# Side-chain substitutions in a minibinder against hypoxanthine-guanine phosphoribosyltransferase

The surface covered by the binder combined the face of a helix with neighbouring strands and loops, where aromatic and aliphatic side chains lay among charged ones. It belonged to a gammaproteobacterial hypoxanthine-guanine phosphoribosyltransferase, an enzyme of purine salvage. All structures and effects on binding described here came from computational prediction, and none from a laboratory measurement.

Target sequence: MELPASELLFDEPSILAAVDHVAEYLNTVCQDGTWLILCVMNGALVFTADLMKRLEFKVTLDFVQVSRYHNKTEGTELTWHAKPSTSLQGAQILLVDDIFDEGETMLALDQYCIDNGAERVLSVVLLEKTHGREKVRFRPEIVGLKCPDKYVFGYGMDYEGYHRNLPEIYYLEE

Starting binder, 74 residues: MFYRLKISKKGSAFVFFSDKEKAEEFFELVEEESEETGKFDEDSYMPYYDRFTGEFIFFFKQDMEEVLELLEKL

Modelled complex:
Amino acid sequence: MELPASELLFDEPSILAAVDHVAEYLNTVCQDGTWLILCVMNGALVFTADLMKRLEFKVTLDFVQVSRYHNKTEGTELTWHAKPSTSLQGAQILLVDDIFDEGETMLALDQYCIDNGAERVLSVVLLEKTHGREKVRFRPEIVGLKCPDKYVFGYGMDYEGYHRNLPEIYYLEE
Amino acid sequence: MFYRLKISKKGSAFVFFSDKEKAEEFFELVEEESEETGKFDEDSYMPYYDRFTGEFIFFFKQDMEEVLELLEKL
């Protein structure tokens, strides 16, 4: 089981400390009612599982699976592989993703939730990439860790379909 | 009072402002204190904004006494 040429970015204790940090924020601000967790598959699966176990308020769980439509004419379009199976009308939603890079996917999902009647949407990510490129005007409500502008894998995030089951996060060299 | 303060089970301080100008005033106090003393990790004092409640939310993992002192200056 050899890794590609890569370096360790975050070990498991550091990741779980970040998950604790995110949970502490959510437990403080999500006090009333039931919250629907929407897991952005597949990359957020491991993060969502660890986060959900730390939440002290009522939650339900569903997922979405999307890919970005490669359209360069301004505006974000999604190709849906799975839509939520439950109604979003009146829902309080935790929209959980693994990485926030330029933010177009999460912005489109946020808009989708609002357009379908969600009462509130809180965007939650494990990693925010730091770079000088333009980001959308949307920011996640809570971020676990900042990471460099590199290709990362592990802890649910894949490299060529593999390594999602690694307990750590690595970045590719070069 | 211009803010709400909540202490988490782990001892972290959450400071909530409904007034943007007061939130900005507090941010400036924290930033100035950070520059002078080296306290407050830059990542730990950038506020979050809840667009549904209209609140600015500061989340401090440590330095409770300093947070309280800065709040008194508002």

Each mutant was made from the template, the best design up to that point, and compared with it. All substitutions were in the binder.

## Phe2Ile + Phe56Tyr

Neither Phe2, in a loop, nor Phe56, in strand 4, had a steady contact with the target. Phe2Ile + Phe56Tyr was predicted to leave complex formation unaffected, and the template was kept. The new side chains also stayed clear of the target, which probably explained the tolerance.

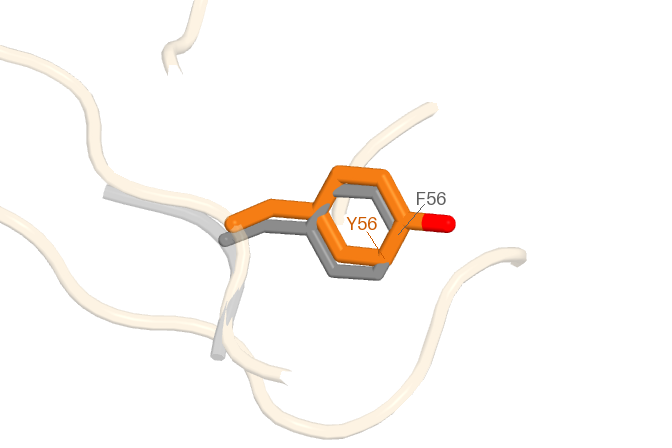
Phe56Tyr, with no target residue near enough to draw; close-ups show old side chains in gray, new ones in orange and target residues in blue. Throughout, dashed lines are the polar contacts of just the one model drawn; only those that persist from model to model count as bonds in the text.

## Asp50Leu + Arg51Tyr + Phe52Tyr + Ile57Ser

Asp50, in strand 3, and Arg51, in the following loop, formed salt bridges with the target's Arg120 and Asp110, respectively. Phe52 rested against the target's Ile114, Glu119, Arg120 and Val121, and Ile57 against its Tyr25. Due to these substitutions, the predicted interaction was severely undermined, and the mutant was discarded. It could not be placed reliably on the target. Losing the charge pairs and a hydrophobic contact together was a plausible cause, though no substitution could be singled out.

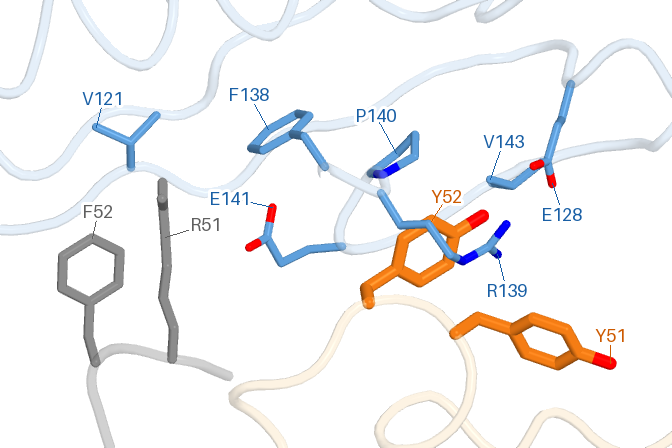
Phe52Tyr and Arg51Tyr laid onto the template's pose, with target residues including Val121, Phe138, Arg139 and Glu141.

## Lys6Tyr + Lys9Leu

Lys6, in strand 1, touched the target's Thr28 and hydrogen-bonded to its Gln31, while the loop residue Lys9 paired with its Glu56. Our model estimated that Lys6Tyr + Lys9Leu greatly diminished binding, so the template stood. No dependable binding arrangement emerged. Both positive charges had gone, and leucine could not form a salt bridge, which may have loosened this edge of the interface.

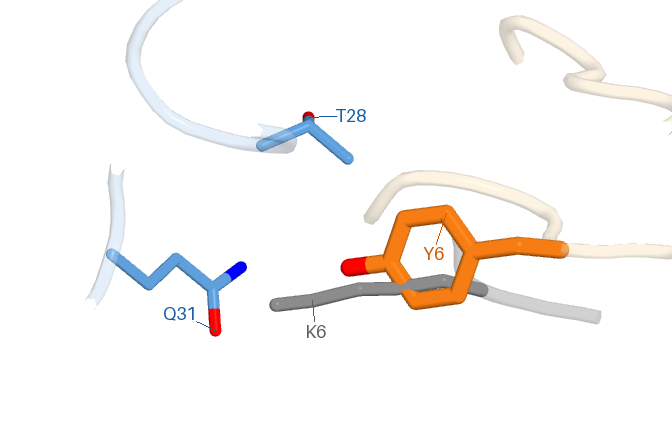
Lys6Tyr beside the target's Thr28 and Gln31.

## Phe27Leu

Phe27, in helix 1, made no lasting contact with the target. Relative to the template, Phe27Leu was predicted to bind better, and it became the new template. Leu27 settled against the target's Arg137 and Phe138. The smaller, branched side chain presumably fitted this loop better than the rigid ring, allowing the helix to contribute more to the interface.

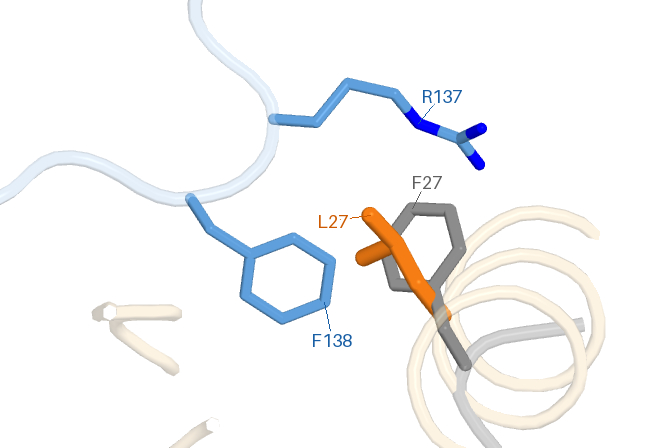
Phe27Leu with the target's Arg137 and Phe138.

## Ala23Met + Arg51Tyr + Phe52Met + Phe59Asp

Ala23, in helix 1, touched the target's Phe138, and Phe59, in strand 4, lay across its His21, Glu24 and Tyr25. Arg51 and Phe52 still gripped the region around the target's Asp110 and Ile114. These substitutions sharply reduced predicted affinity and were not retained. The mutant's position on the target was uncertain. An aspartate beside the target's Glu24 could have been repelled, but crowding at position 23 or lost contacts at 51 and 52 were also possible.

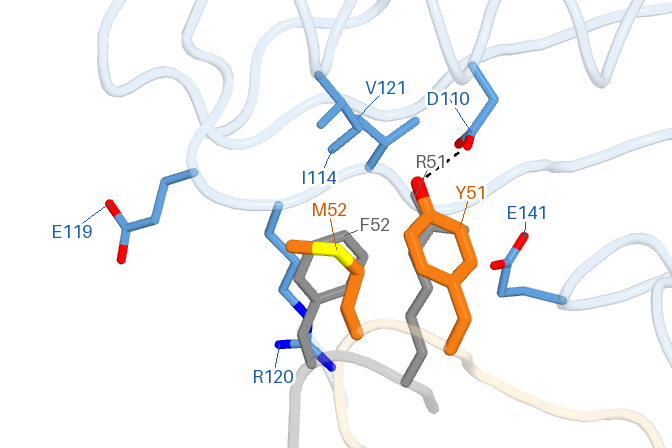
Phe52Met and Arg51Tyr with target residues including Asp110, Ile114, Arg120 and Val121.

## Glu32Lys + Tyr48His

Glu32, in helix 1, had no steady partner on the target, whereas Tyr48, in strand 3, contacted the target's Tyr25, Arg139, Glu141 and Ile142. Glu32Lys + Tyr48His was expected to favor complex formation, and both were carried forward.

His48 touched the target's Tyr25, Pro140 and Ile142, with hydrogen bonds to Tyr25 and the Pro140 backbone. The binder's Ile57 also regained contact with that tyrosine. A compact ring with polar nitrogens may have suited this spot. Lys32 made no steady contact, but its change of charge could not be excluded as a contributor.

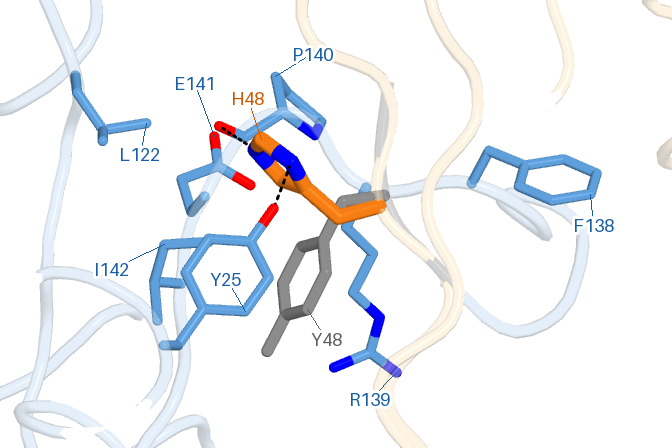
Tyr48His among target residues including Tyr25, Arg139, Pro140 and Ile142.

## Phe14Tyr

Phe14, in strand 2, leaned on Tyr25 and Thr28 of the target helix. Due to Phe14Tyr, the modelled interaction was strongly undermined, and phenylalanine stayed.

Tyr14 kept those contacts and added hydrogen bonds to the target's Thr28 and Glu24 backbone. However, the binder's Lys6 lost a hydrogen bond to the Thr28 backbone, Ser8 lost close contact with Glu24, and Lys9 lost its salt bridge to the target's Glu56. Accommodating the hydroxyl apparently displaced the neighbouring strand and loop, costing more than the new bonds returned.

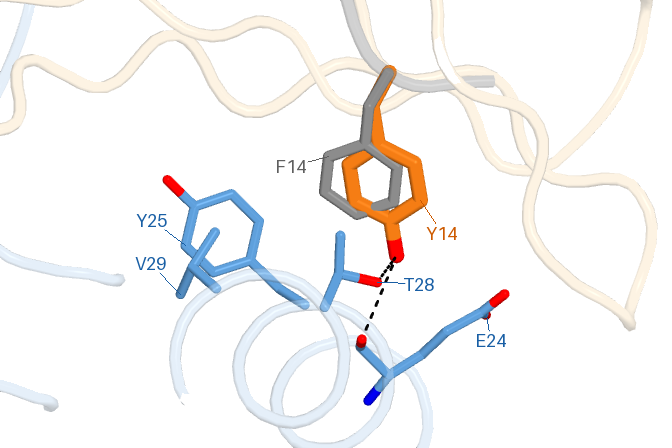
Phe14Tyr against the target's Glu24, Tyr25, Thr28 and Val29.

## Ser12His + Glu28Asp + Pro47Ala + Asp63Ser

Ser12, in strand 2, hydrogen-bonded to the target's Glu24. Pro47, in strand 3, touched the target's Phe138 and shared a backbone hydrogen bond with its Arg139. Glu28 in helix 1 and Asp63 in a loop had no steady target contacts. Our model estimated that the combination boosted binding, and it became the template.

His12 kept the hydrogen bond and also lay against the target's Glu24, while Asp28 formed a salt bridge with its Arg137. Ala47 preserved the proline's contacts, and Ser63 made none. The binder's Met46 reached the target's Val22, although Lys6 lost hydrogen bonds and Tyr49 lost contact with the target's Phe138. The added packing and charge pairing may have outweighed these losses, but the credit belonged to the set.

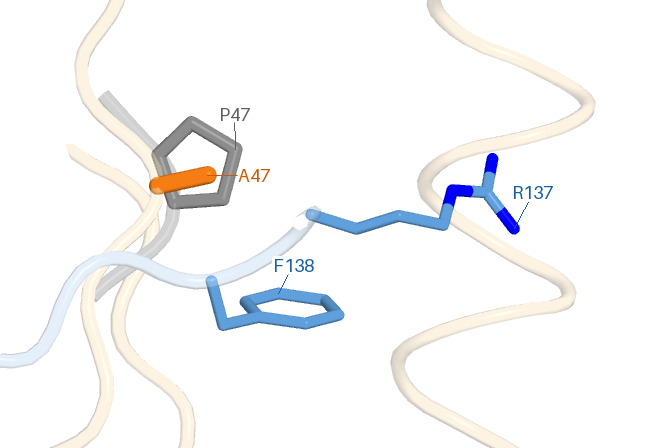
Pro47Ala next to the target's Arg137 and Phe138.

## Ala47Phe + Phe59Tyr

Ala47 sat against the target's Phe138 and bonded through its backbone to the target's Arg139; Phe59 covered the target's His21, Glu24 and Tyr25. Relative to the template, this mutant was predicted to bind far worse, and it was set aside.

Both new rings kept the side-chain contacts, but the backbone bond at position 47 disappeared, and the binder's His12 let go of the target's Glu24. New contacts from the binder's Glu24 and Tyr49 to the target's Phe138 did not compensate. Bulk at 47 may have pried the backbones apart, though the hydroxyl at 59 could also have interfered.

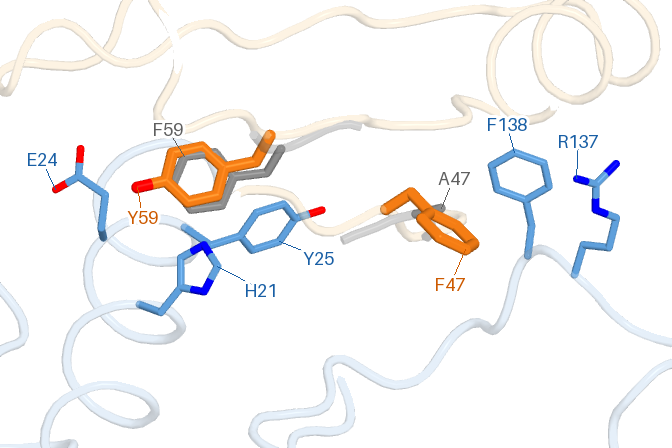
Phe59Tyr and Ala47Phe with the target's His21, Glu24, Tyr25, Arg137 and Phe138.

## Lys6Glu + Ala23Leu + Phe56Asn + Phe59Leu

Lys6 and Phe59 contacted the target helix, while Ala23 and, by now, Phe56 both touched the target's Phe138. These substitutions greatly reduced expected affinity, leaving the template in place. The prediction did not settle on a trustworthy complex. A reversed charge, a larger residue at 23 and the removal of aromatic rings were all possible causes.

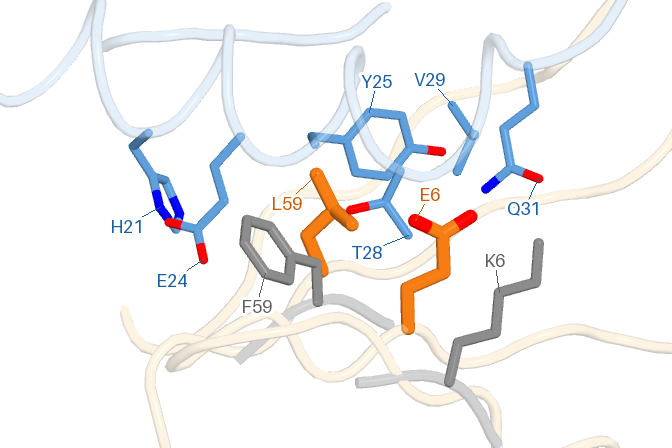
Phe59Leu and Lys6Glu laid onto the template's pose, with target residues including His21, Glu24, Tyr25, Thr28 and Gln31.

## Phe2Ser

Phe2 still had no steady contact with the target. Phe2Ser likely made no difference to modelled complex formation and was not adopted. Serine, like isoleucine earlier, stayed out of the interface, suggesting that this position mattered little for recognition.

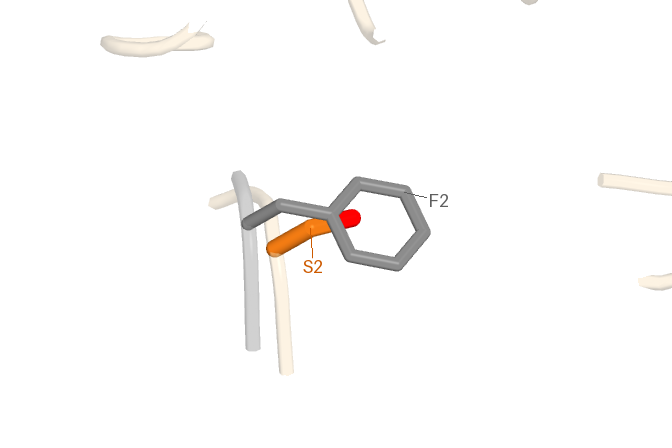
Phe2Ser, with no target residue close enough to be drawn.

## Met46Glu + Phe56Tyr

Met46, in strand 3, nestled among the target's His21, Val22, Tyr25 and Ile142, and Phe56 touched its Phe138. With Met46Glu + Phe56Tyr, the predicted interaction was essentially undisturbed, and the template was retained.

Glu46 contacted only the target's His21, now with a hydrogen bond, and Tyr56 kept the Phe138 contact. The binder's Lys6 and His48 gained hydrogen bonds to the target backbone. Polar gains may have balanced the lost hydrophobic packing.

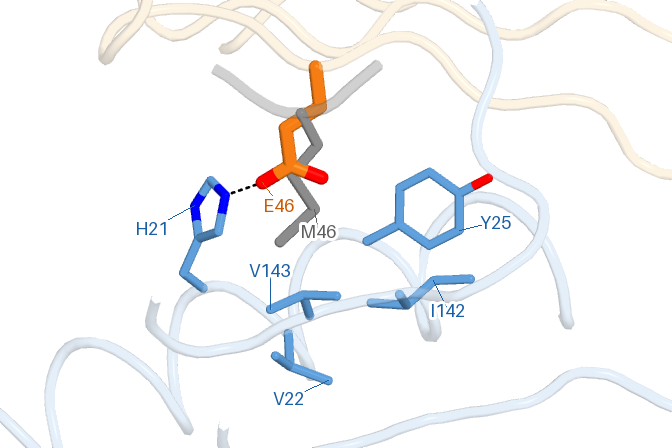
Met46Glu with the target's His21, Val22, Tyr25, Ile142 and Val143.

## Thr53Val

The loop residue Thr53 only grazed the target's Arg120. Our model estimated that Thr53Val did not appreciably change binding, so threonine remained. The similarly shaped valine made the same glancing contact, implying that the hydroxyl had contributed little.

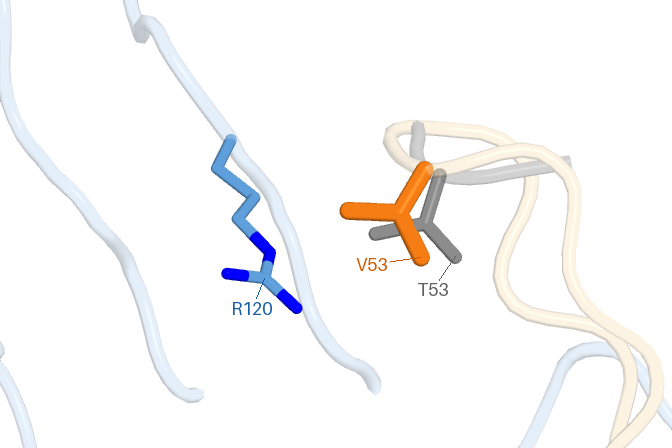
Thr53Val near the target's Arg120.

## Phe14Asn + Leu27Met

Phe14 rested on the target's Tyr25 and Thr28, and Leu27 on its Arg137 and Phe138. Relative to the template, Phe14Asn + Leu27Met was predicted to bind worse and was dropped. Met27 preserved the leucine's contacts, but Asn14 scarcely reached its partners, making lost aromatic packing the likelier cause. Together with Phe14Tyr, this suggested that position 14 preferred a large, wholly nonpolar side chain.

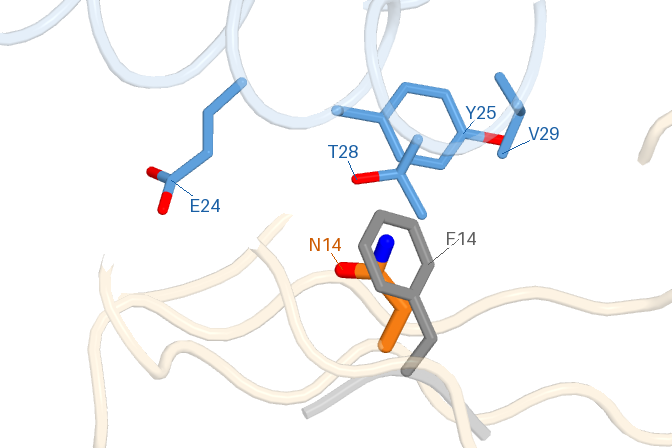
Phe14Asn beside the target's Glu24, Tyr25, Thr28 and Val29.

## Phe16Arg + Glu24Leu + Leu27Ala + Arg51Ser

Phe16, in strand 2, had no steady target contact. In helix 1, the binder's Glu24 brushed the target's Arg137 and Phe138, and Leu27 sat firmly against them. Arg51 paired with the target's Asp110. These substitutions reduced computed affinity and were not kept.

Leu24 made fuller contact with the target loop, but Ala27 hardly reached it, and neither Arg16 nor Ser51 engaged the target. The binder's Phe52 also slipped from the target's Ile114 and Val121. These losses probably outweighed Leu24's packing and a new salt bridge from the binder's Glu31 to the target's Lys135.

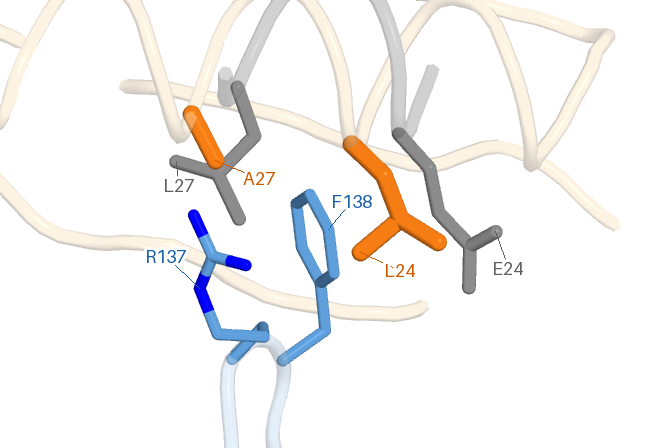
Glu24Leu and Leu27Ala with the target's Arg137 and Phe138.

## The final design and the target's preferences

The best design carried Ser12His + Phe27Leu + Glu28Asp + Glu32Lys + Pro47Ala + Tyr48His + Asp63Ser. It was predicted to bind far better than the starting binder, with a confidently modelled interface.

Final sequence: MFYRLKISKKGHAFVFFSDKEKAEEFLDLVEKESEETGKFDEDSYMAHYDRFTGEFIFFFKQSMEEVLELLEKL

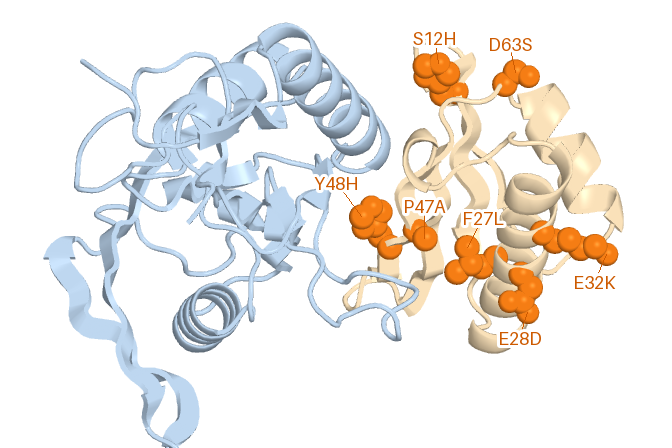
The final complex, with the target in pale blue, the binder in pale orange and side chains that differ from the start as orange spheres.

Along the target helix, the predictions favored phenylalanine at binder positions 14 and 59, histidine at 48 beside the target's Tyr25, and a hydrogen-bonding residue at 12 facing its Glu24. At the target's Arg137–Arg139 loop, they favored a medium-sized aliphatic residue at 27, aspartate at 28, and small residues at 23 and 47, with the backbones of 47 and 49 bonded to Arg139.

The favored designs also kept Phe52 against the target's Ile114 and Val121, Lys6 against its Thr28, and the salt bridges from Lys9, Asp50 and Arg51 to its Glu56, Arg120 and Asp110, respectively. Binder positions 2, 46, 53 and 56 tolerated some change.

The predictions argued against polar groups at 14, extra bulk at 23 or 47, replacing Phe59, and removing the charged anchors. Only Phe27Leu and Phe14Tyr isolated a gain or loss to one substitution, so the other preferences remained inferences from combined changes.